# A minibinder against a DUF6086 family protein

The target is a DUF6086 family protein from an unclassified Undibacterium, possibly a single domain of it: MGYWIGIGDKSIWQPSLTIGKLFIAQIRVMENVLKLESGFVEQASDMFDIHEDQLNVFIAKLCEFQTESRHVVLKSQLLPTLAIMIELFKRVNSGNFEKLLVSEELLAISAEVSKSMPS

The starting binder has 64 residues: VNPEALERAREFVRELAERDGLSPADRELKLELARRALSGDASRADLARVAFLFPFLYEQYLAQ

Here is the predicted structure of the unmutated complex.
């Protein structure tokens, strides 16, 4: 049994328990750093709803933060989680995906991890 | 409501709680989703979650 992450009646991502725990923990840390709600709303310890409007604001801010920073440590720390979030956002709202400030490096990493992200 | 199906859902949630350490709120949510599905009161969103949580309910009691 893994995590269920979805919106309405649509399953967006079903990671393993370990990957899901790690991802959500990383998201909660980033929420605290940015002082923003991410849109990943817990229904149960292993079940999360995506609130699209909150996610739109959160991912745009993270992308801006990652892309515009010149601090190597910050950029490195944000990459793994943001690569996953970019794929999730694409699944949820492909129309607004084009408006994100996303580097080619981040897109490439996101494309690679997406191969292992079952819905 | 089929009492056999509901009891199987309860047993499954109990097993999850022992294995994964579910909070009382987690257990209540999972059981409520099962009840809604089995009584025909589940939304499409609820049914998607039931299919994930209790695949055996679809195979044995909800497939019509």
């Amino acid at each position: 049994m893994g995590y269920w992450i979805g919106i309405g009646d649509k399953s967006i991502w079903q990671p393993s328990l370990t990957i899901g725990k790690l991802f959500i923990a990383q998201i909660r840390v980033m929420e605290n750093v940015l002082k923003l709600e991410s849109g990943f709303v817990e229904q149960a310890s292993d079940m999360f709803d995506i609130h699209e409007d909150q996610l739109n604001v959160f991912i745009a801010k993270l992308c801006e933060f990652q892309t515009e920073s010149r601090h190597v440590v910050l950029k490195s720390q944000l990459l793994p989680t943001l690569a996953i979030m970019i794929e999730l956002f694409k699944r949820v709202n492909s129309g607004n995906f084009e408006k994100l400030l996303v580097s080619e490096e981040l897109l490439a990493i996101s494309a690679e991890v997406s191969k292992s992200m079952p819905s | 409501v089929n009492p056999e199906a509901l009891e199987r859902a309860r047993e499954f949630v109990r097993e999850l709680a022992e294995r994964d350490g579910l909070s009382p709120a987690d257990r209540e949510l999972k059981l409520e989703l099962a009840r809604r599905a089995l009584s025909g009161d589940a939304s499409r969103a609820d049914l998607a979650r039931v299919a994930f949580l209790f695949p055996f309910l679809y195979e044995q009691y909800l497939a019509q």

The site combines the target's strand residues W4, Q43, A44, M47 and D49 with loop residues M1 to Y3, G8, D9, Q14, S45 and D46. The binder meets it with three helices. All structures and binding outcomes here are computed, not measured. Each mutant is made from, and compared with, the best design so far, called the parent.

## Contacts across the three helices

The first mutant combines L16V, D26S and L33H. In the parent, L16 of helix 1 rests on target M1. In helix 2, D26 packs against target A44 and hydrogen-bonds to the backbone and side chain of S45, while L33 grazes target M47. Together, the substitutions are a predicted setback for binding. The mutant cannot be placed reliably on the target. Serine may be too short to reach S45, but the three effects cannot be separated.

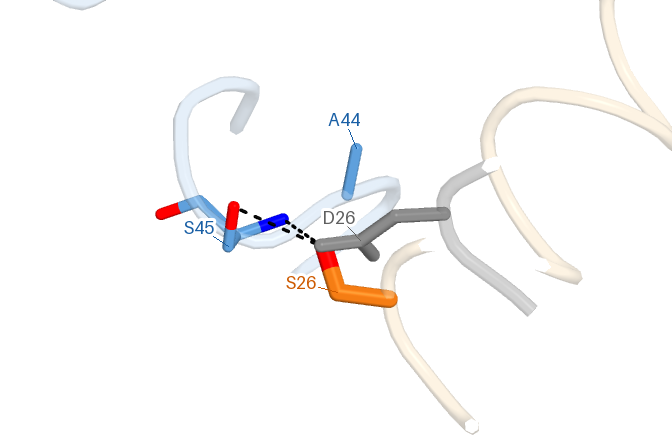
D26S beside target A44 and S45, with the old side chain in gray, the new one in orange and target residues in blue. The close-ups each come from a single predicted structure, whose polar contacts are dashed; the text goes by what most predictions agree on, which may be fewer bonds.

F52Y adds a hydroxyl to a helix 3 ring that lies against target M1, G2, Y3, W4 and Q14. With it, the modelled association seems to hold. Tyrosine keeps the packing on M1, W4 and Q14, loses Y3 and now meets G2 through a backbone hydrogen bond, apparently an even trade. The parent keeps F52.

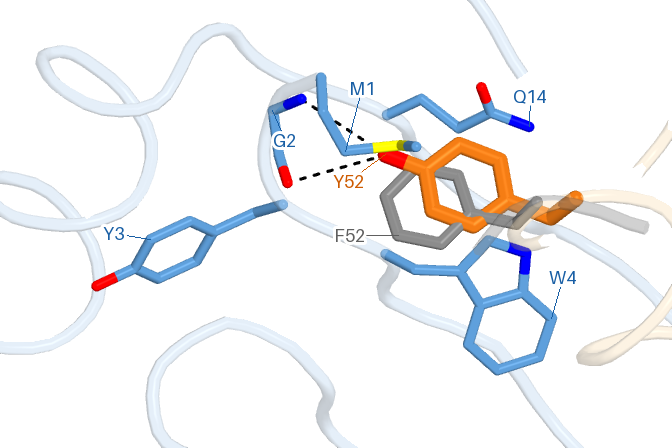
F52Y with target M1, G2, Y3, W4 and Q14.

R44V replaces a helix 3 arginine that packs on target D9 and forms a salt bridge with it. Carrying it, the binder is predicted to be weaker than the parent. No dependable pose emerges, probably because valine has neither the reach nor the charge to pair with D9.

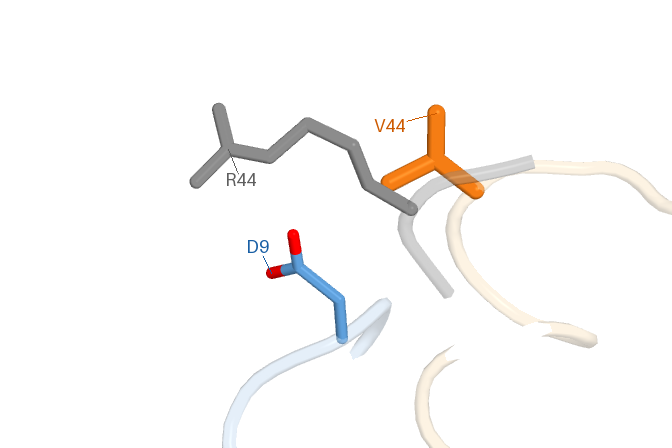
R44V and target D9.

F12Y alters a helix 1 ring that touches target M1. The interaction is expected to be essentially unaffected. Tyrosine makes the same contact, although binder F52 stops packing on target G2. The hydroxyl seems to add nothing, and F12 stays.

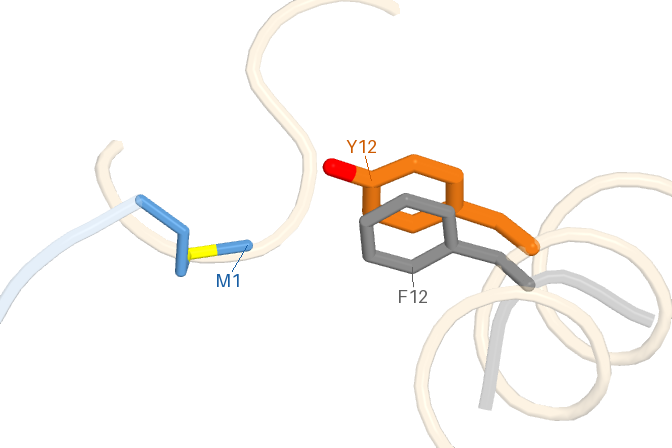
F12Y and target M1.

A48S changes a helix 3 alanine that sits against target D9. Introduced into this binder, it is a computed loss for binding. The complex becomes uncertain. A hydroxyl may be awkward to accommodate in this close contact, and serine also favors a helix less than alanine does.

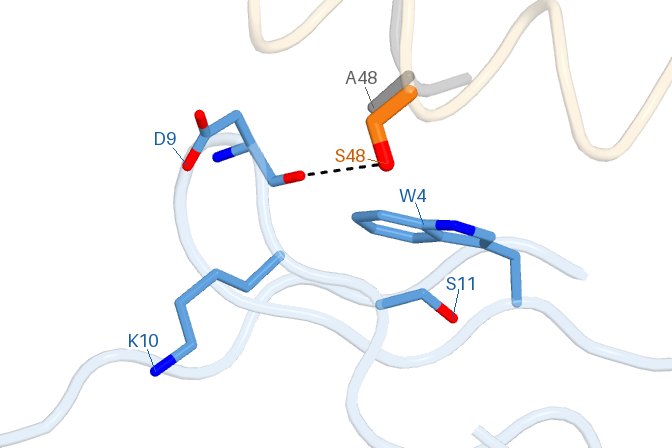
A48S with target W4, D9, K10 and S11.

## Helix 3 and the surface around target W4

A45D puts an acid on helix 3 where alanine touches target G8. With it, the predicted association seems to improve. Aspartate keeps that contact and gains a hydrogen bond to the backbone of target D9, which plausibly outweighs the nearness of D9's own negative charge. This mutant becomes the parent.

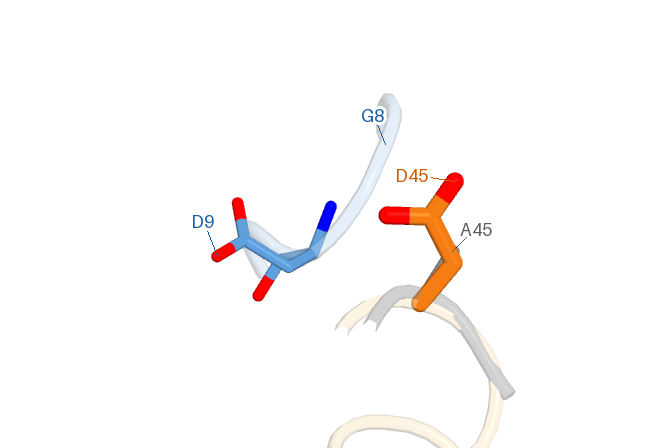
A45D with target G8 and D9.

R49K shortens a binder arginine that packs on target W4 and M47, hydrogen-bonds to the G8 backbone and, in the starting design, to Q43, and forms a salt bridge with target D49. The mutant is predicted to be a far weaker binder than the parent. Its placement is unresolved. Charge alone appears insufficient: lysine lacks the flat guanidinium group that can donate hydrogen bonds in several directions.

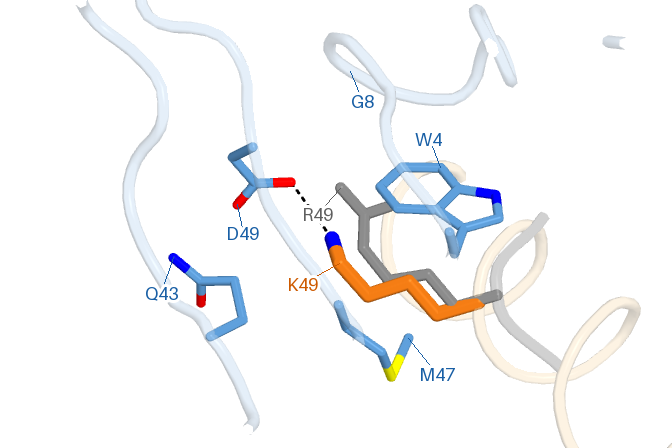
R49K with target W4, G8, Q43, M47 and D49.

F52L removes the ring that covers target M1 to W4 and Q14. Under this substitution, the modelled interaction is strongly disfavored. No convincing complex forms. Leucine is hydrophobic too, so the site probably needs the breadth of an aromatic ring.

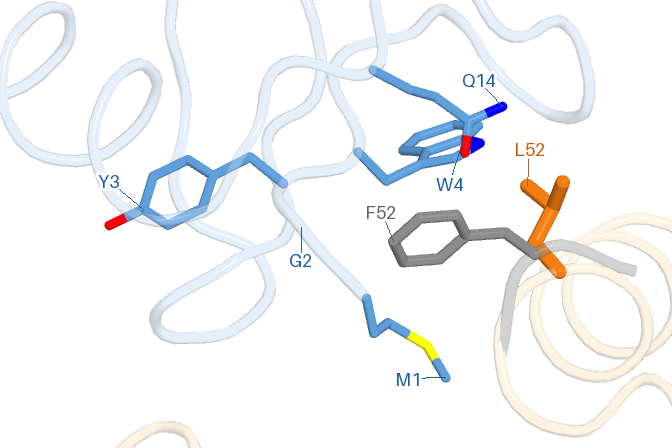
F52L with target M1, G2, Y3, W4 and Q14.

The next mutant joins V1M, L16N and F52Y. Binder V1 has no steady target contact, L16 rests on target M1, and F52 covers the patch around W4. The combination is a predicted improvement for binding. The new methionine makes no lasting contact, N16 only brushes target M1, and Y52 again hydrogen-bonds to the G2 backbone. Binder L29 also regains a contact with target A44 seen in the starting design. F52Y alone is neutral in the earlier parent, and no single substitution can take the credit. All three are carried forward.

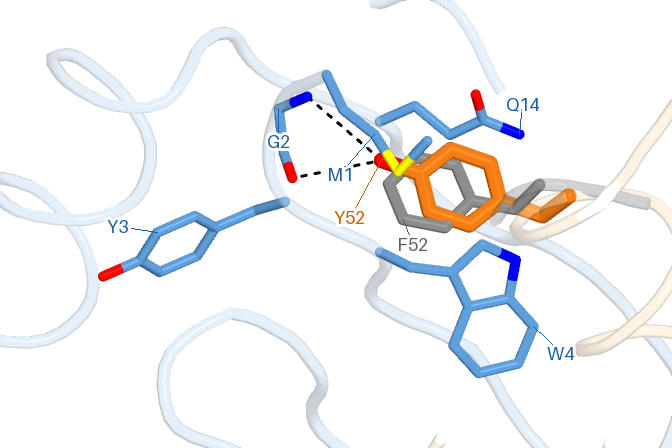
F52Y with target M1, G2, Y3, W4 and Q14.

Y52R replaces that tyrosine, with its G2 hydrogen bond and its packing on target M1, W4 and Q14. The computed association seems to deteriorate sharply. The binder finds no trustworthy position. As with leucine, the missing ring is the likely cause.

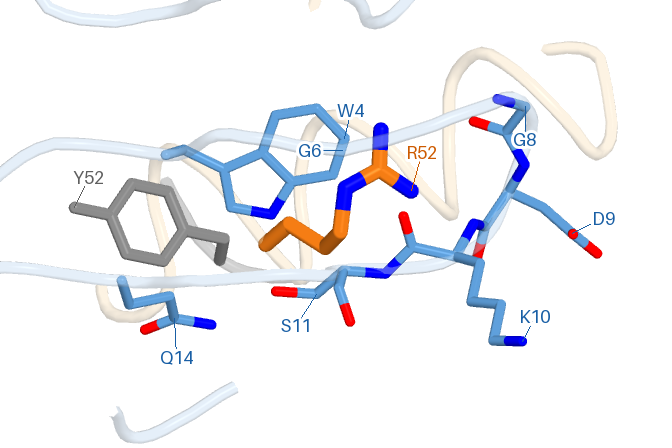
Y52R, laid onto the parent's pose, with target W4, G6, G8, D9, K10, S11 and Q14.

R44N, A48W and Y52R together alter both R44 and A48, which flank target D9, and the ring on target W4. Carrying them, the binder is expected to be much weaker than the parent. Its pose is again in doubt. Y52R is damaging enough alone, so the cost of losing the salt bridge or enlarging position 48 is unknown here.

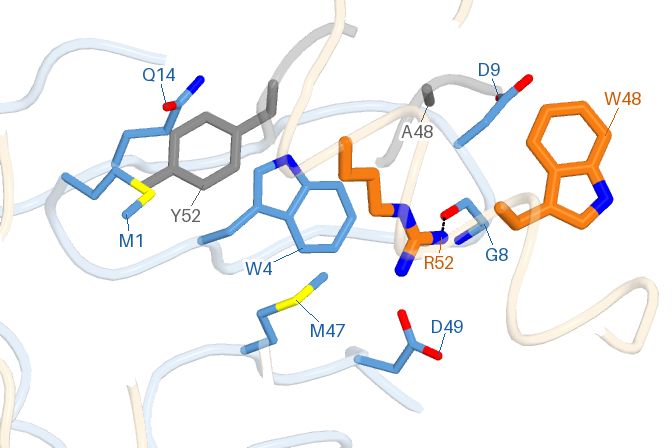
Y52R and A48W with target M1, W4, G8, D9, Q14, M47 and D49.

Another mutant combines K30E, A48E and Y52Q. In the parent, K30 of helix 2 forms a salt bridge with target D46, A48 touches target D9, and Y52 lies on target W4. The interaction is predicted to be heavily disfavored. No reliable arrangement appears. Each glutamate would face a target aspartate and the ring is gone, so any of the three could contribute.

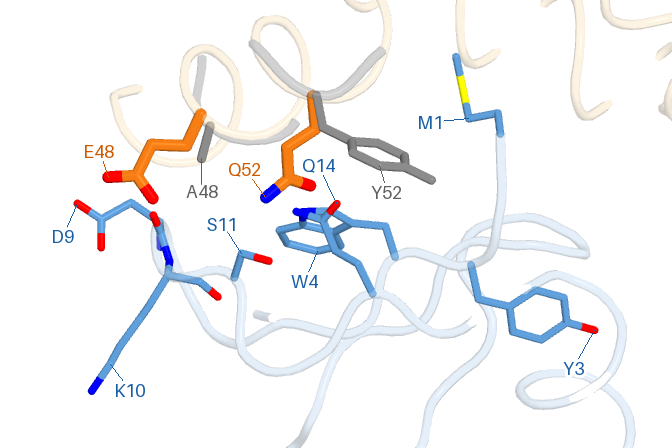
Y52Q and A48E, laid onto the parent's pose, with target M1, Y3, W4, D9, K10, S11 and Q14.

## The patch at target M47 and the interface margins

L29Y enlarges a helix 2 residue that packs on target Q43 and A44. It is a modelled gain for binding. Tyrosine keeps both contacts and extends to target M47, probably covering more of the strand surface. The mutant becomes the parent.

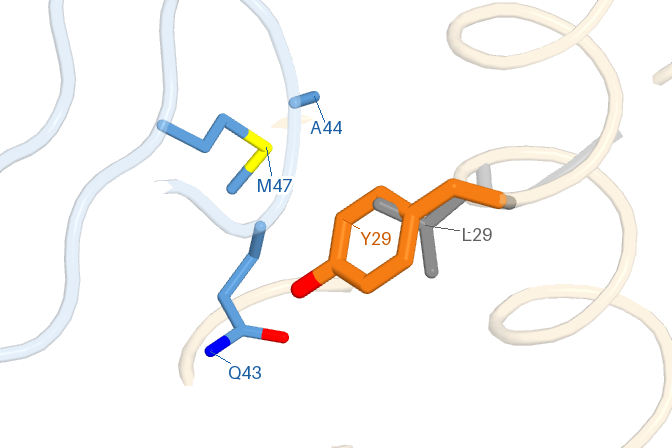
L29Y with target Q43, A44 and M47.

A51E changes a helix 3 residue with no steady target contact. The predicted association seems unchanged. Glutamate also stays clear of the target, which may explain why its charge is tolerated. The parent keeps A51.

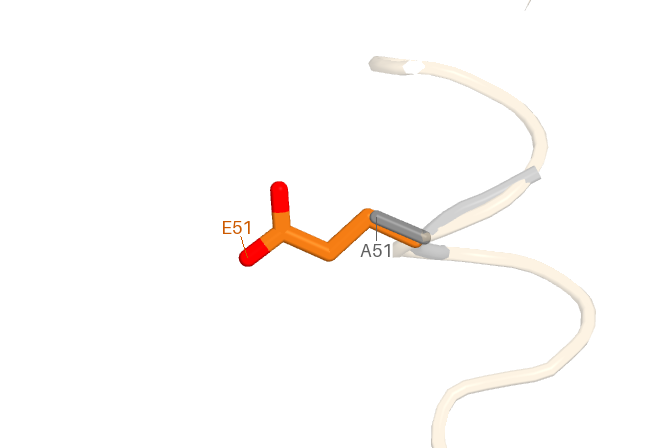
A51E, with no target residue close enough to draw.

R49G removes the side chain that packs on target W4 and M47 and bonds to the G8 backbone and target D49. The mutant is computed to bind far more weakly than the parent. It has no well-defined pose. As with lysine, arginine's network is presumably lost, and glycine may also loosen the helix.

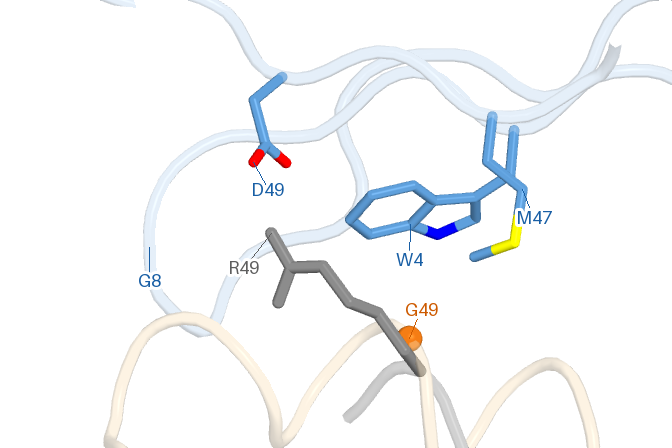
R49G with target W4, G8, M47 and D49.

L62K changes a loop residue near the binder's C terminus that does not consistently touch the target. Under this substitution, the interaction is predicted to be favored. Lysine makes no steady contact either, and the only new feature is binder D20 approaching the like-charged target D46. The contacts do not explain the gain. L62K is kept.

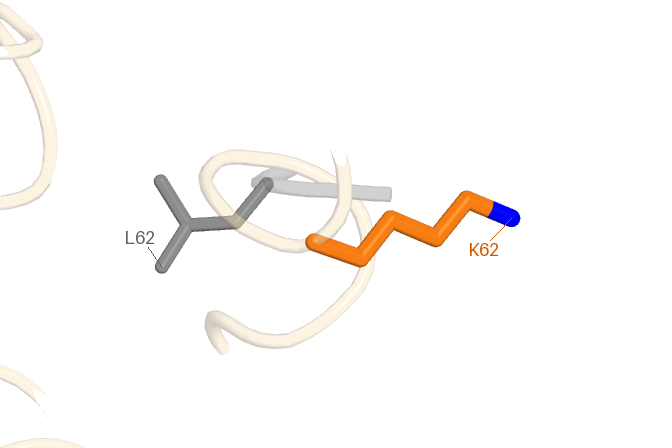
L62K, with the old binder laid onto the new pose and no target residue close enough to draw.

## The whole interface

The best design carries V1M, L16N, L29Y, A45D, F52Y and L62K: MNPEALERAREFVRENAERDGLSPADREYKLELARRALSGDASRDDLARVAYLFPFLYEQYKAQ

It is predicted to bind far better than the starting design, with a confidently modelled interface in which binder D20 also packs on target L17.

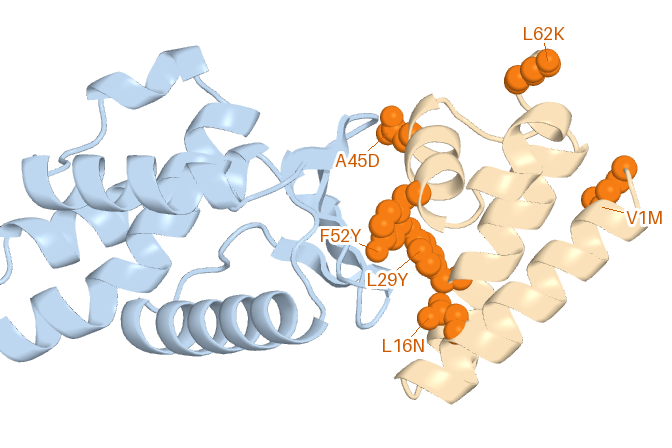
The final complex, with the target in pale blue, the binder in pale orange and side chains that differ from the start as orange spheres.

## What the target wants

The predictions favor a binder anchored by helix 3, with arginine at 49 between target W4, G8, M47 and D49, and phenylalanine or tyrosine at 52 over target M1, W4 and Q14. Around target D9, they favor arginine at 44 for the salt bridge, aspartate at 45 for the backbone hydrogen bond and alanine at 48. On helix 2, tyrosine at 29 is preferred to leucine. Binder D26 and K30 pair with target S45 and D46 and seem worth keeping, though neither is tested alone.

The substitutions to avoid, by these predictions, are a non-aromatic residue at 52, lysine or glycine at 49, valine at 44 and serine at 48. Position 12 accepts either phenylalanine or tyrosine, and positions 51 and 62, out of steady contact, can take a charge.